Side-chain replacements in a minibinder against Saposin-B-Val

A phenylalanine in a loop near the C-terminus of Saposin-B-Val marks an otherwise mostly helical site, where aliphatic and aromatic side chains mingle with a few charged ones. The binder is a 71-residue miniprotein that meets this surface with three helices.

Target sequence: GDVCQDCIQMVTDLQNAVRTNSTFVEALVNHAKEECDRLGPGMADMCKNYISQYSEIAIQMMMHMQPKDICGLVGFCEEV

Starting binder sequence: SKEEKAIHGTILVLIAEAFVQGLENGKPSLSGYINVANKAIERLANEDDALLKFYAKRVKKAVKKAKEKEQ

Predicted complex (target, then binder):
């Protein structure tokens, strides 16, 4: 399939994982924050704070939008 | 707005992280994940933000690793 359809399927899978796995979001966010350590001291803390600051809002938006709309928002699908 | 761009960028980062986790864990539809990964690389690389550019490099490495396993 094309990138738009692949994004829709992936976002659908992500939403389902969040709904059915109570620790999925925490694990995902923690893993993203752990990757910040590869930037080195100082930069790692900035990276972690950035993710911590916006992750809750980002997840709430993702869970309240249709997969097609999310994929349009981030540029994988054409916007309406 | 500046906040909207930060929120959208964070959505991209989390999507990219979930994709990288899928590639590393051998998800059932590898070809579909590769297509999304290539688009994510393009989007993250075009952002004027050092964190997002770092994530583009990470996703690119994960795609390369997945292609080597497939071949």
């Amino acid at each position: 399939g094309d990138v738009c359809q692949d994004c829709i399927q992936m976002v659908t899978d992500l939403q389902n994982a969040v709904r059915t796995n109570s620790t999925f979001v925490e694990a995902l966010v923690n893993h993203a924050k752990e990757e910040c350590d590869r930037l080195g001291p100082g930069m790692a803390d900035m990276c972690k704070n950035y993710i911590s600051q916006y992750s809750e809002i980002a997840i709430q938006m993702m869970m309240h939008m249709q997969p097609k709309d999310i994929c349009g928002l981030v540029g994988f699908c054409e916007e309406v | 707005s500046k906040e909207e761009k930060a929120i959208h960028g964070t959505i991209l980062v989390l999507i990219a992280e979930a994709f990288v986790q899928g590639l590393e864990n051998g998800k059932p539809s590898l070809s579909g994940y590769i297509n999304v990964a290539n688009k994510a690389i393009e989007r993250l690389a075009n952002e004027d933000d050092a964190l997002l550019k770092f994530y583009a490099k990470r996703v690119k490495k994960a795609v390369k690793k997945a292609k080597e396993k497939e071949q």

Every structure and every change in binding described here is a computed prediction rather than a measurement. Each trial makes one or two replacements in the incumbent, the best binder so far, and is judged against it.

Trial 1. A18->Y in helix 1 and N35->Y in helix 2 together score level with the starting design, which remains the incumbent. Where the alanine touches target L14, Y18 also reaches target D13 and F24. Position 35 trades hydrogen bonds to target D6 and the G1 backbone for packing against target V3. A gain may offset a loss, or both replacements may be neutral.

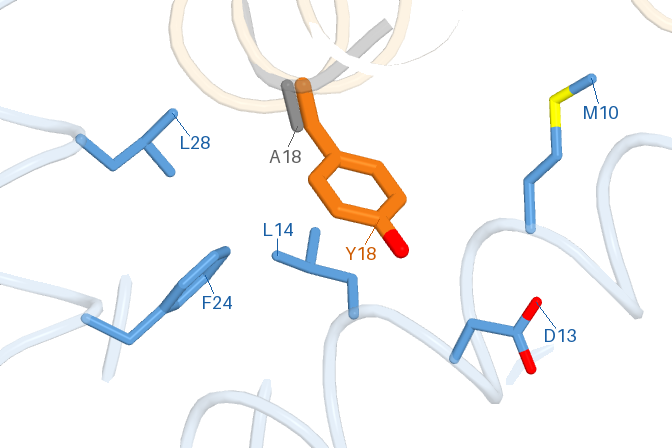
A18->Y, with the old side chain in gray, the new one in orange, and target M10, D13, L14, F24 and L28 in blue. These views use one predicted model apiece and draw its polar contacts as dashes; the text follows the consensus of the predictions, so the two can differ.

Trial 2. With G22->Q in helix 1 and P28->V in a loop, the design outperforms the incumbent in silico, and both replacements are kept. Neither position holds a lasting contact with the target before or after. Binder V36 gains a contact with target V3, but the interface offers no clear explanation for the improvement.

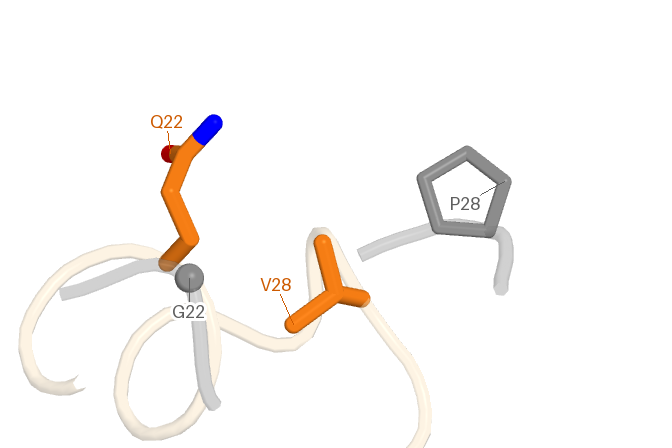
G22->Q and P28->V, with no target residue near enough to be drawn.

Trial 3. A18->F, made alone, scores above the incumbent and is carried forward. The alanine touches target L14 and L28, whereas the phenyl ring lies against target M10, D13, L14 and F24. The longer side chain probably covers a largely nonpolar patch that a methyl group cannot span. Binder I11, I15 and R43 also gain contacts.

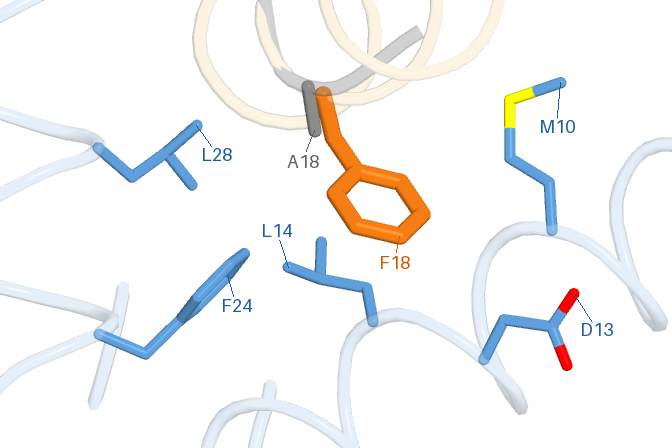
A18->F beside target M10, D13, L14 and F24.

Trial 4. Pairing A6->M in helix 1 with L51->F in helix 3 makes no appreciable difference, and the incumbent stays. M6 keeps the alanine's contacts with target Y50 and Y54 and adds a hydrogen bond from its own backbone to Y50. F51 meets target C47 and Y50 just as the leucine does. Neither larger side chain finds a new partner, which may explain the tie.

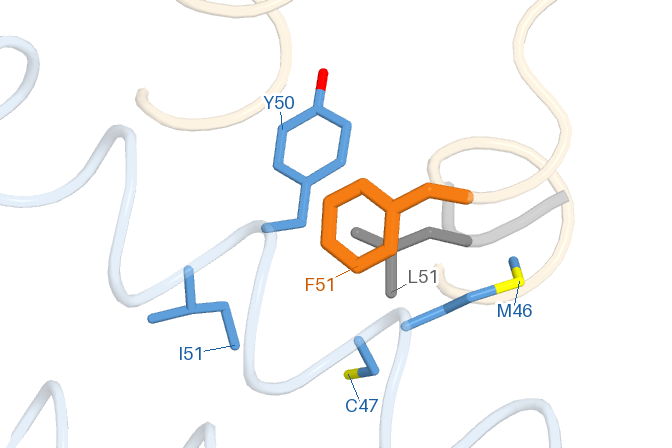
L51->F beside target M46, C47, Y50 and I51.

Trial 5. A variant carrying V36->F in helix 2 and F54->H in helix 3 scores far above the incumbent and takes its place. F36 retains the valine's contacts with target D6, C7 and the loop phenylalanine F76, and also reaches target M10. Binder F54 touches only target L39, while H54 packs against target E35, R38 and L39 and hydrogen-bonds to both the side chain and backbone of E35. Fuller nonpolar packing and a polar ring beside a carboxylate are both plausible gains, but their shares cannot be separated.

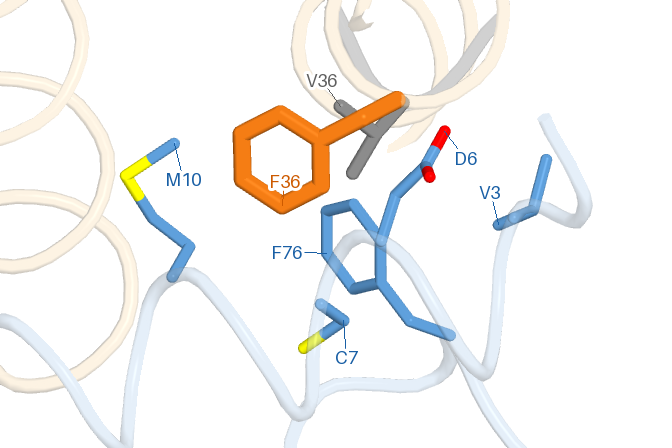
V36->F among target D6, C7, M10 and F76.

Trial 6. The helix 2 replacements N35->F and R43->W underperform in silico and are dropped. Binder N35 and R43 hydrogen-bond to the target backbone at G1 and V74, respectively. The rings offer only packing, F35 against target G1, D2 and V3, and W43 against target G75 and F76. That packing may not repay the lost bonds. Binder E17 also comes close to the like charge of target E35, and helix 1 loses contacts with target M62.

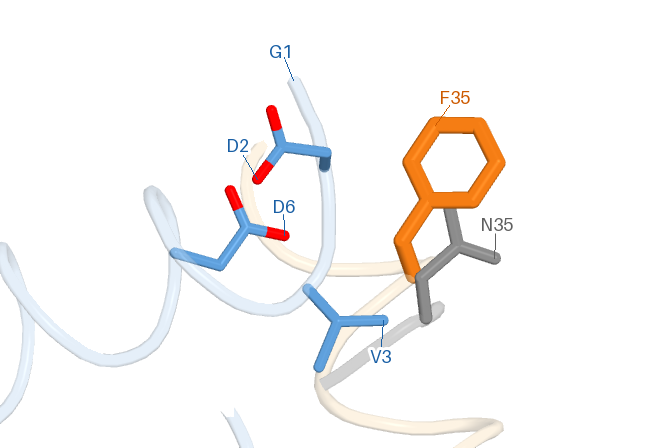
N35->F beside target G1, D2, V3 and D6.

Trial 7. I7->F in helix 1, combined with N35->H, ties with the incumbent and is not kept. F7 holds the isoleucine's contact with target I57 but loses target Y54, and H35 rests against target G1 without the hydrogen bond. That bond therefore seems dispensable, at least in this combination.

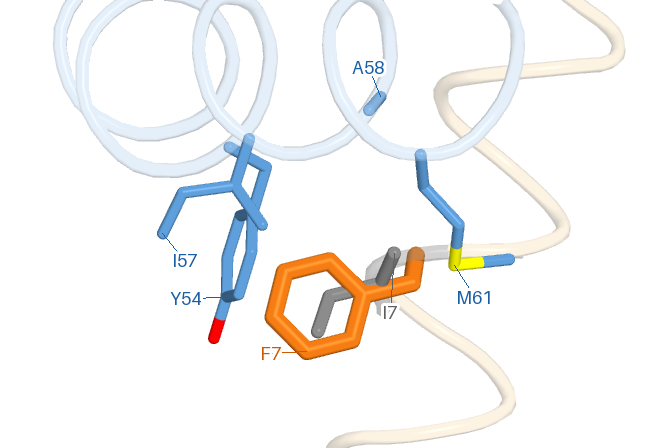
I7->F beside target Y54, I57, A58 and M61.

Trial 8. The single replacement F18->Q scores about the same as the incumbent, so F18 stays. Glutamine gives up target D13 and F24, but still packs against target M10 and L14 and adds a hydrogen bond to the M10 backbone. An aromatic ring is apparently not required here, perhaps because a polar bond can make up for lost packing.

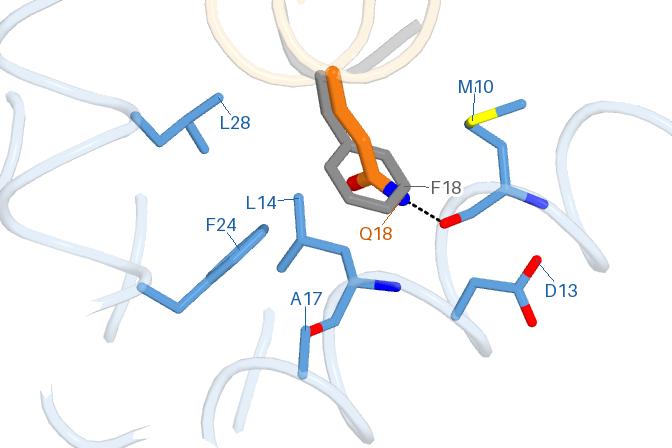
F18->Q beside target M10, D13, L14 and F24.

Trial 9. With F36->Q and R43->Y, the design falls far below the incumbent and is discarded. Q36 remains against target D6 and C7 but loses the nonpolar target residues M10 and F76. Y43 preserves the hydrogen bond to the target V74 backbone and packs along that loop. The loss of the ring at position 36 is thus the likelier cause, although it is not tested alone and helix 1 also loses contacts with target M62.

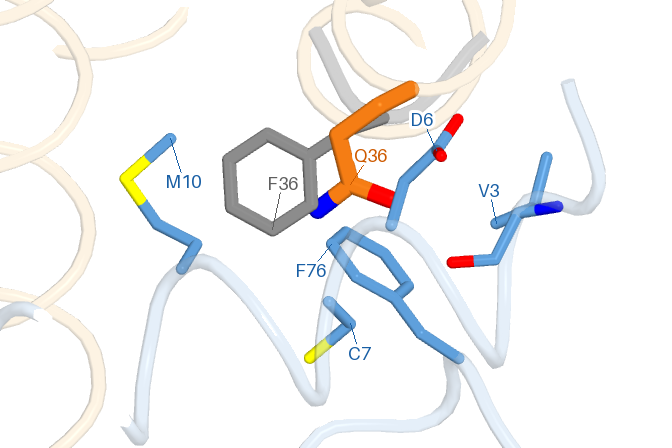
F36->Q among target D6, C7, M10 and F76.

Trial 10. Combining F18->I with Y33->V in helix 2 gives a variant that underperforms in silico by a wide margin, and neither is kept. I18 touches target L14 and L28, as alanine does, and lets go of target M10, D13 and F24. Binder Y33 lies against target D6 and M10, whereas V33 finds no stable partner. Both shorter, beta-branched side chains withdraw from target M10, which may account for the drop.

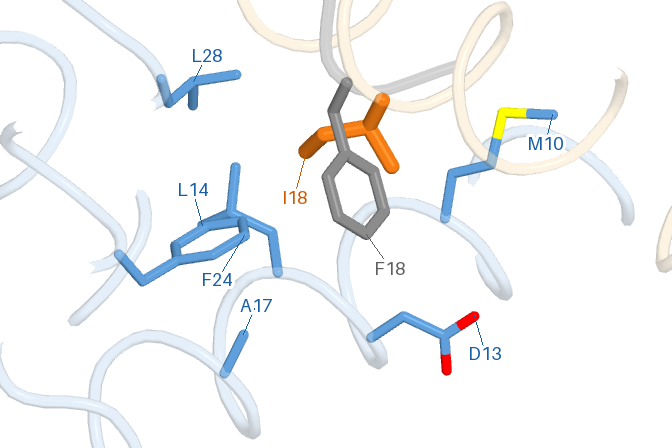
F18->I beside target M10, L14, F24 and L28.

Trial 11. F18->W and the helix 3 replacement Y55->F score on a par with the incumbent, which is retained. W18 keeps the phenylalanine's partners and hydrogen-bonds to the target M10 backbone. Lacking a hydroxyl, F55 loses the bond to the target A32 backbone, but still packs against target A32 and E35 and adds I51. Both aromatic exchanges appear to be tolerated.

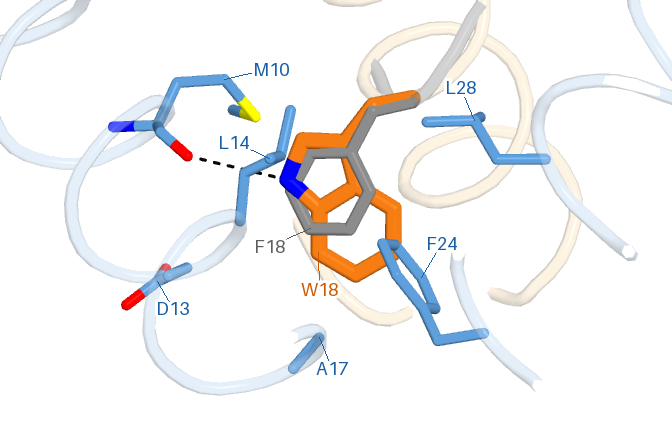
F18->W beside target M10, D13, L14 and F24.

Trial 12. Together, L14->I and F18->H in helix 1 leave the ranking essentially unchanged and are not adopted. Binder I14 keeps target L28, I59 and M62, and exchanges target V29 for target L14. H18 packs against target M10, L14 and F24 and hydrogen-bonds to target D13. Much the same surface stays covered, which is consistent with the tie.

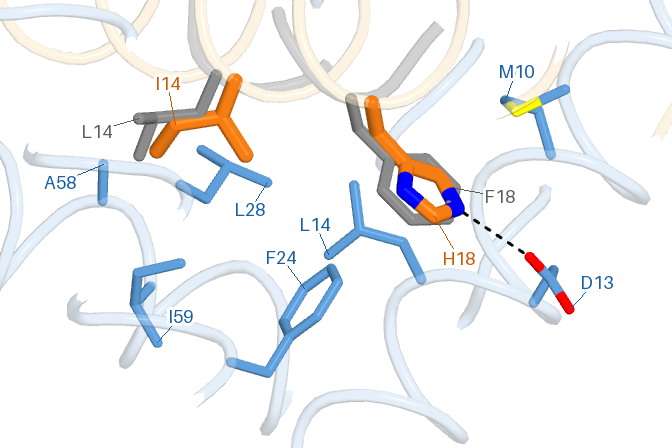
L14->I and F18->H with target M10, D13, L14, F24, L28 and I59.

Trial 13. T10->I and L14->R, both in helix 1, score far below the incumbent and are rejected. In the incumbent, T10 touches target Y54 and A58, and binder L14 sits among target L28, V29, I59 and M62. The variant cannot be placed reliably on the target, so its contacts are unknown. Burying a charged arginine among nonpolar side chains is a plausible cause, though the isoleucine may contribute.

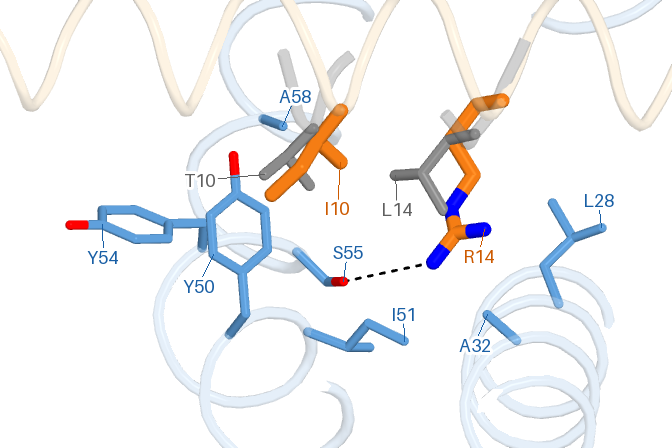
T10->I and L14->R with target L28, Y54, S55 and A58.

Trial 14. A design with I7->A and Y55->M roughly matches the incumbent without displacing it. A7 only grazes target Y54 and I57, against which the isoleucine packs. M55 keeps target E35 but loses both the packing and the hydrogen bond at target A32. Neither original side chain seems essential, although a new contact between binder E3 and target Y54 may compensate.

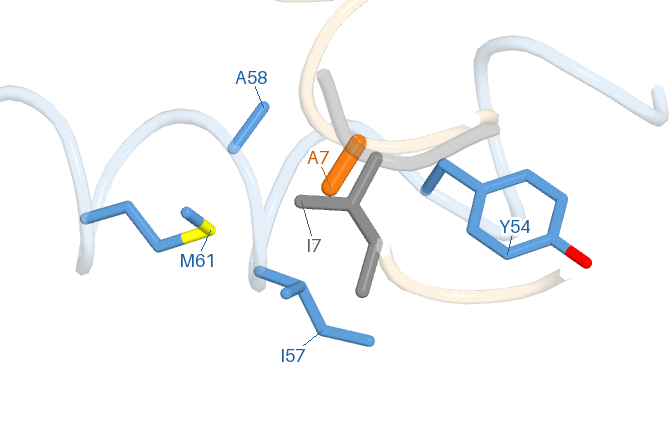
I7->A beside target Y54, I57, A58 and M61.

Trial 15. On its own, V13->Q in helix 1 scores even with the incumbent, and the valine stays. Valine just brushes target A32, while glutamine reaches target I51. Binder I11, L14 and I15 lose contact with target M62, which suggests that the same loss does not by itself explain trials 6 and 9.

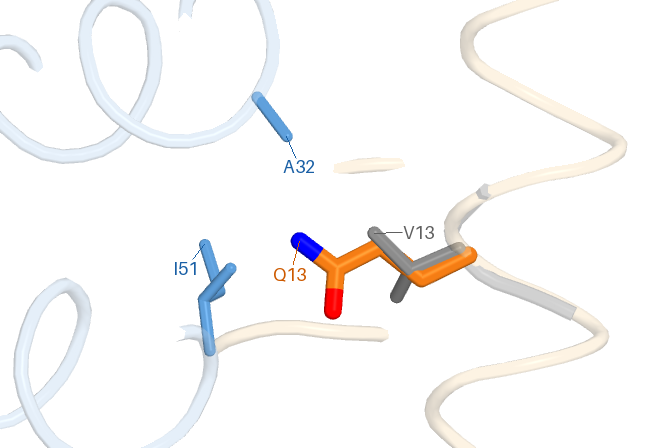
V13->Q beside target A32 and I51.

Trial 16. A6->I in helix 1 and K39->Y in helix 2 outperform the incumbent in silico, and both are carried forward. I6 keeps the alanine's contact with target Y54 but loses target Y50. Y39 packs against target V3 and F76, as the lysine does, and adds a hydrogen bond to the target G75 backbone. Tyrosine plausibly suits this loop by supplying both a ring and a donor, but the gain belongs to the pair.

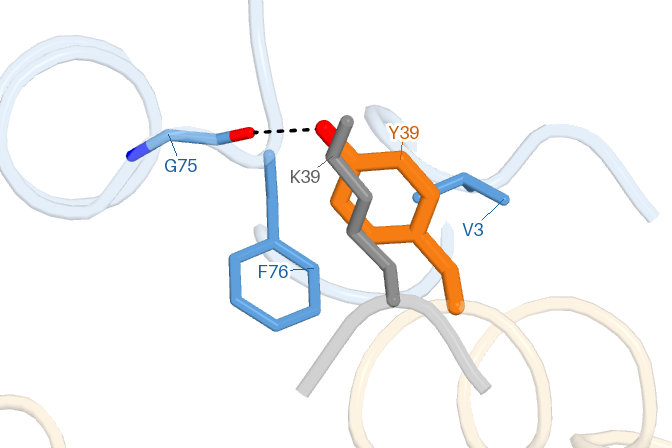
K39->Y beside target V3, G75 and F76.

Trial 17. With I15->W in helix 1 and A50->I in helix 3, the variant heavily underperforms in silico, and the incumbent stands. Position 15 shifts from target V11 to F76, and position 50 from target L39 to M43. Binder I7 loses target Y54, and binder N35 loses its bond to target G1. The extra bulk may disturb how the helices sit, though either replacement could be responsible.

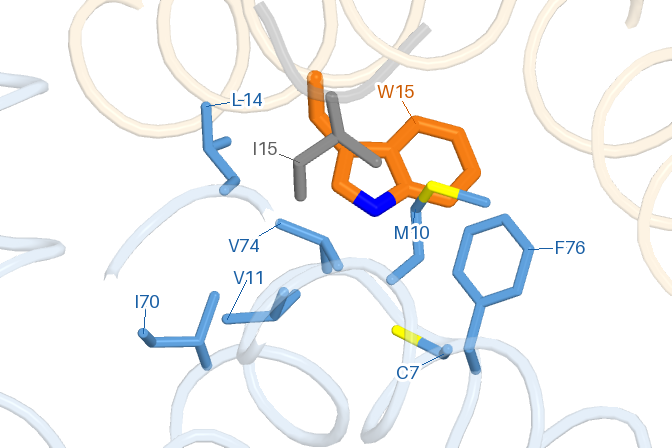
I15->W among target M10, V11, V74 and F76.

The best design overall is the incumbent from trial 16, which scores far above the start and has a confidently predicted interface. It carries A6->I, A18->F, G22->Q, P28->V, V36->F, K39->Y and F54->H.

Final binder sequence: SKEEKIIHGTILVLIAEFFVQQLENGKVSLSGYINFANYAIERLANEDDALLKHYAKRVKKAVKKAKEKEQ

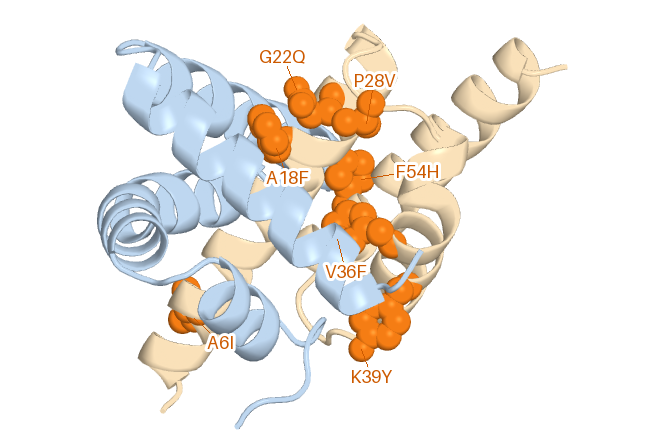
The final complex, with the target in pale blue, the binder in pale orange and the side chains that differ from the start as orange spheres.

Against this target, the predictions favor a nonpolar core bordered by hydrogen bonds. On helix 1, binder I11, L12, L14 and I15 supply medium-sized aliphatic side chains. Position 18 does best with a side chain that reaches target M10, whether phenylalanine or glutamine or, in paired trials, tryptophan or histidine. On helix 2, the favored designs place aromatic Y33 and F36 against target M10, and F36 and Y39 against target F76, while Y39 and R43 bond to the backbone of that loop. On helix 3, they meet target E35 with a hydrogen bond from H54 and a salt bridge from R58.

Binder positions 7, 13 and 55 appear permissive. The predictions disfavor the pairs that put a charge at 14, add bulk at 15 and 50, shorten 18 and 33, make 36 polar, or replace the hydrogen bonds at both 35 and 43 with ring packing. Each of these warnings rests on two replacements made together and applies most firmly to that combination.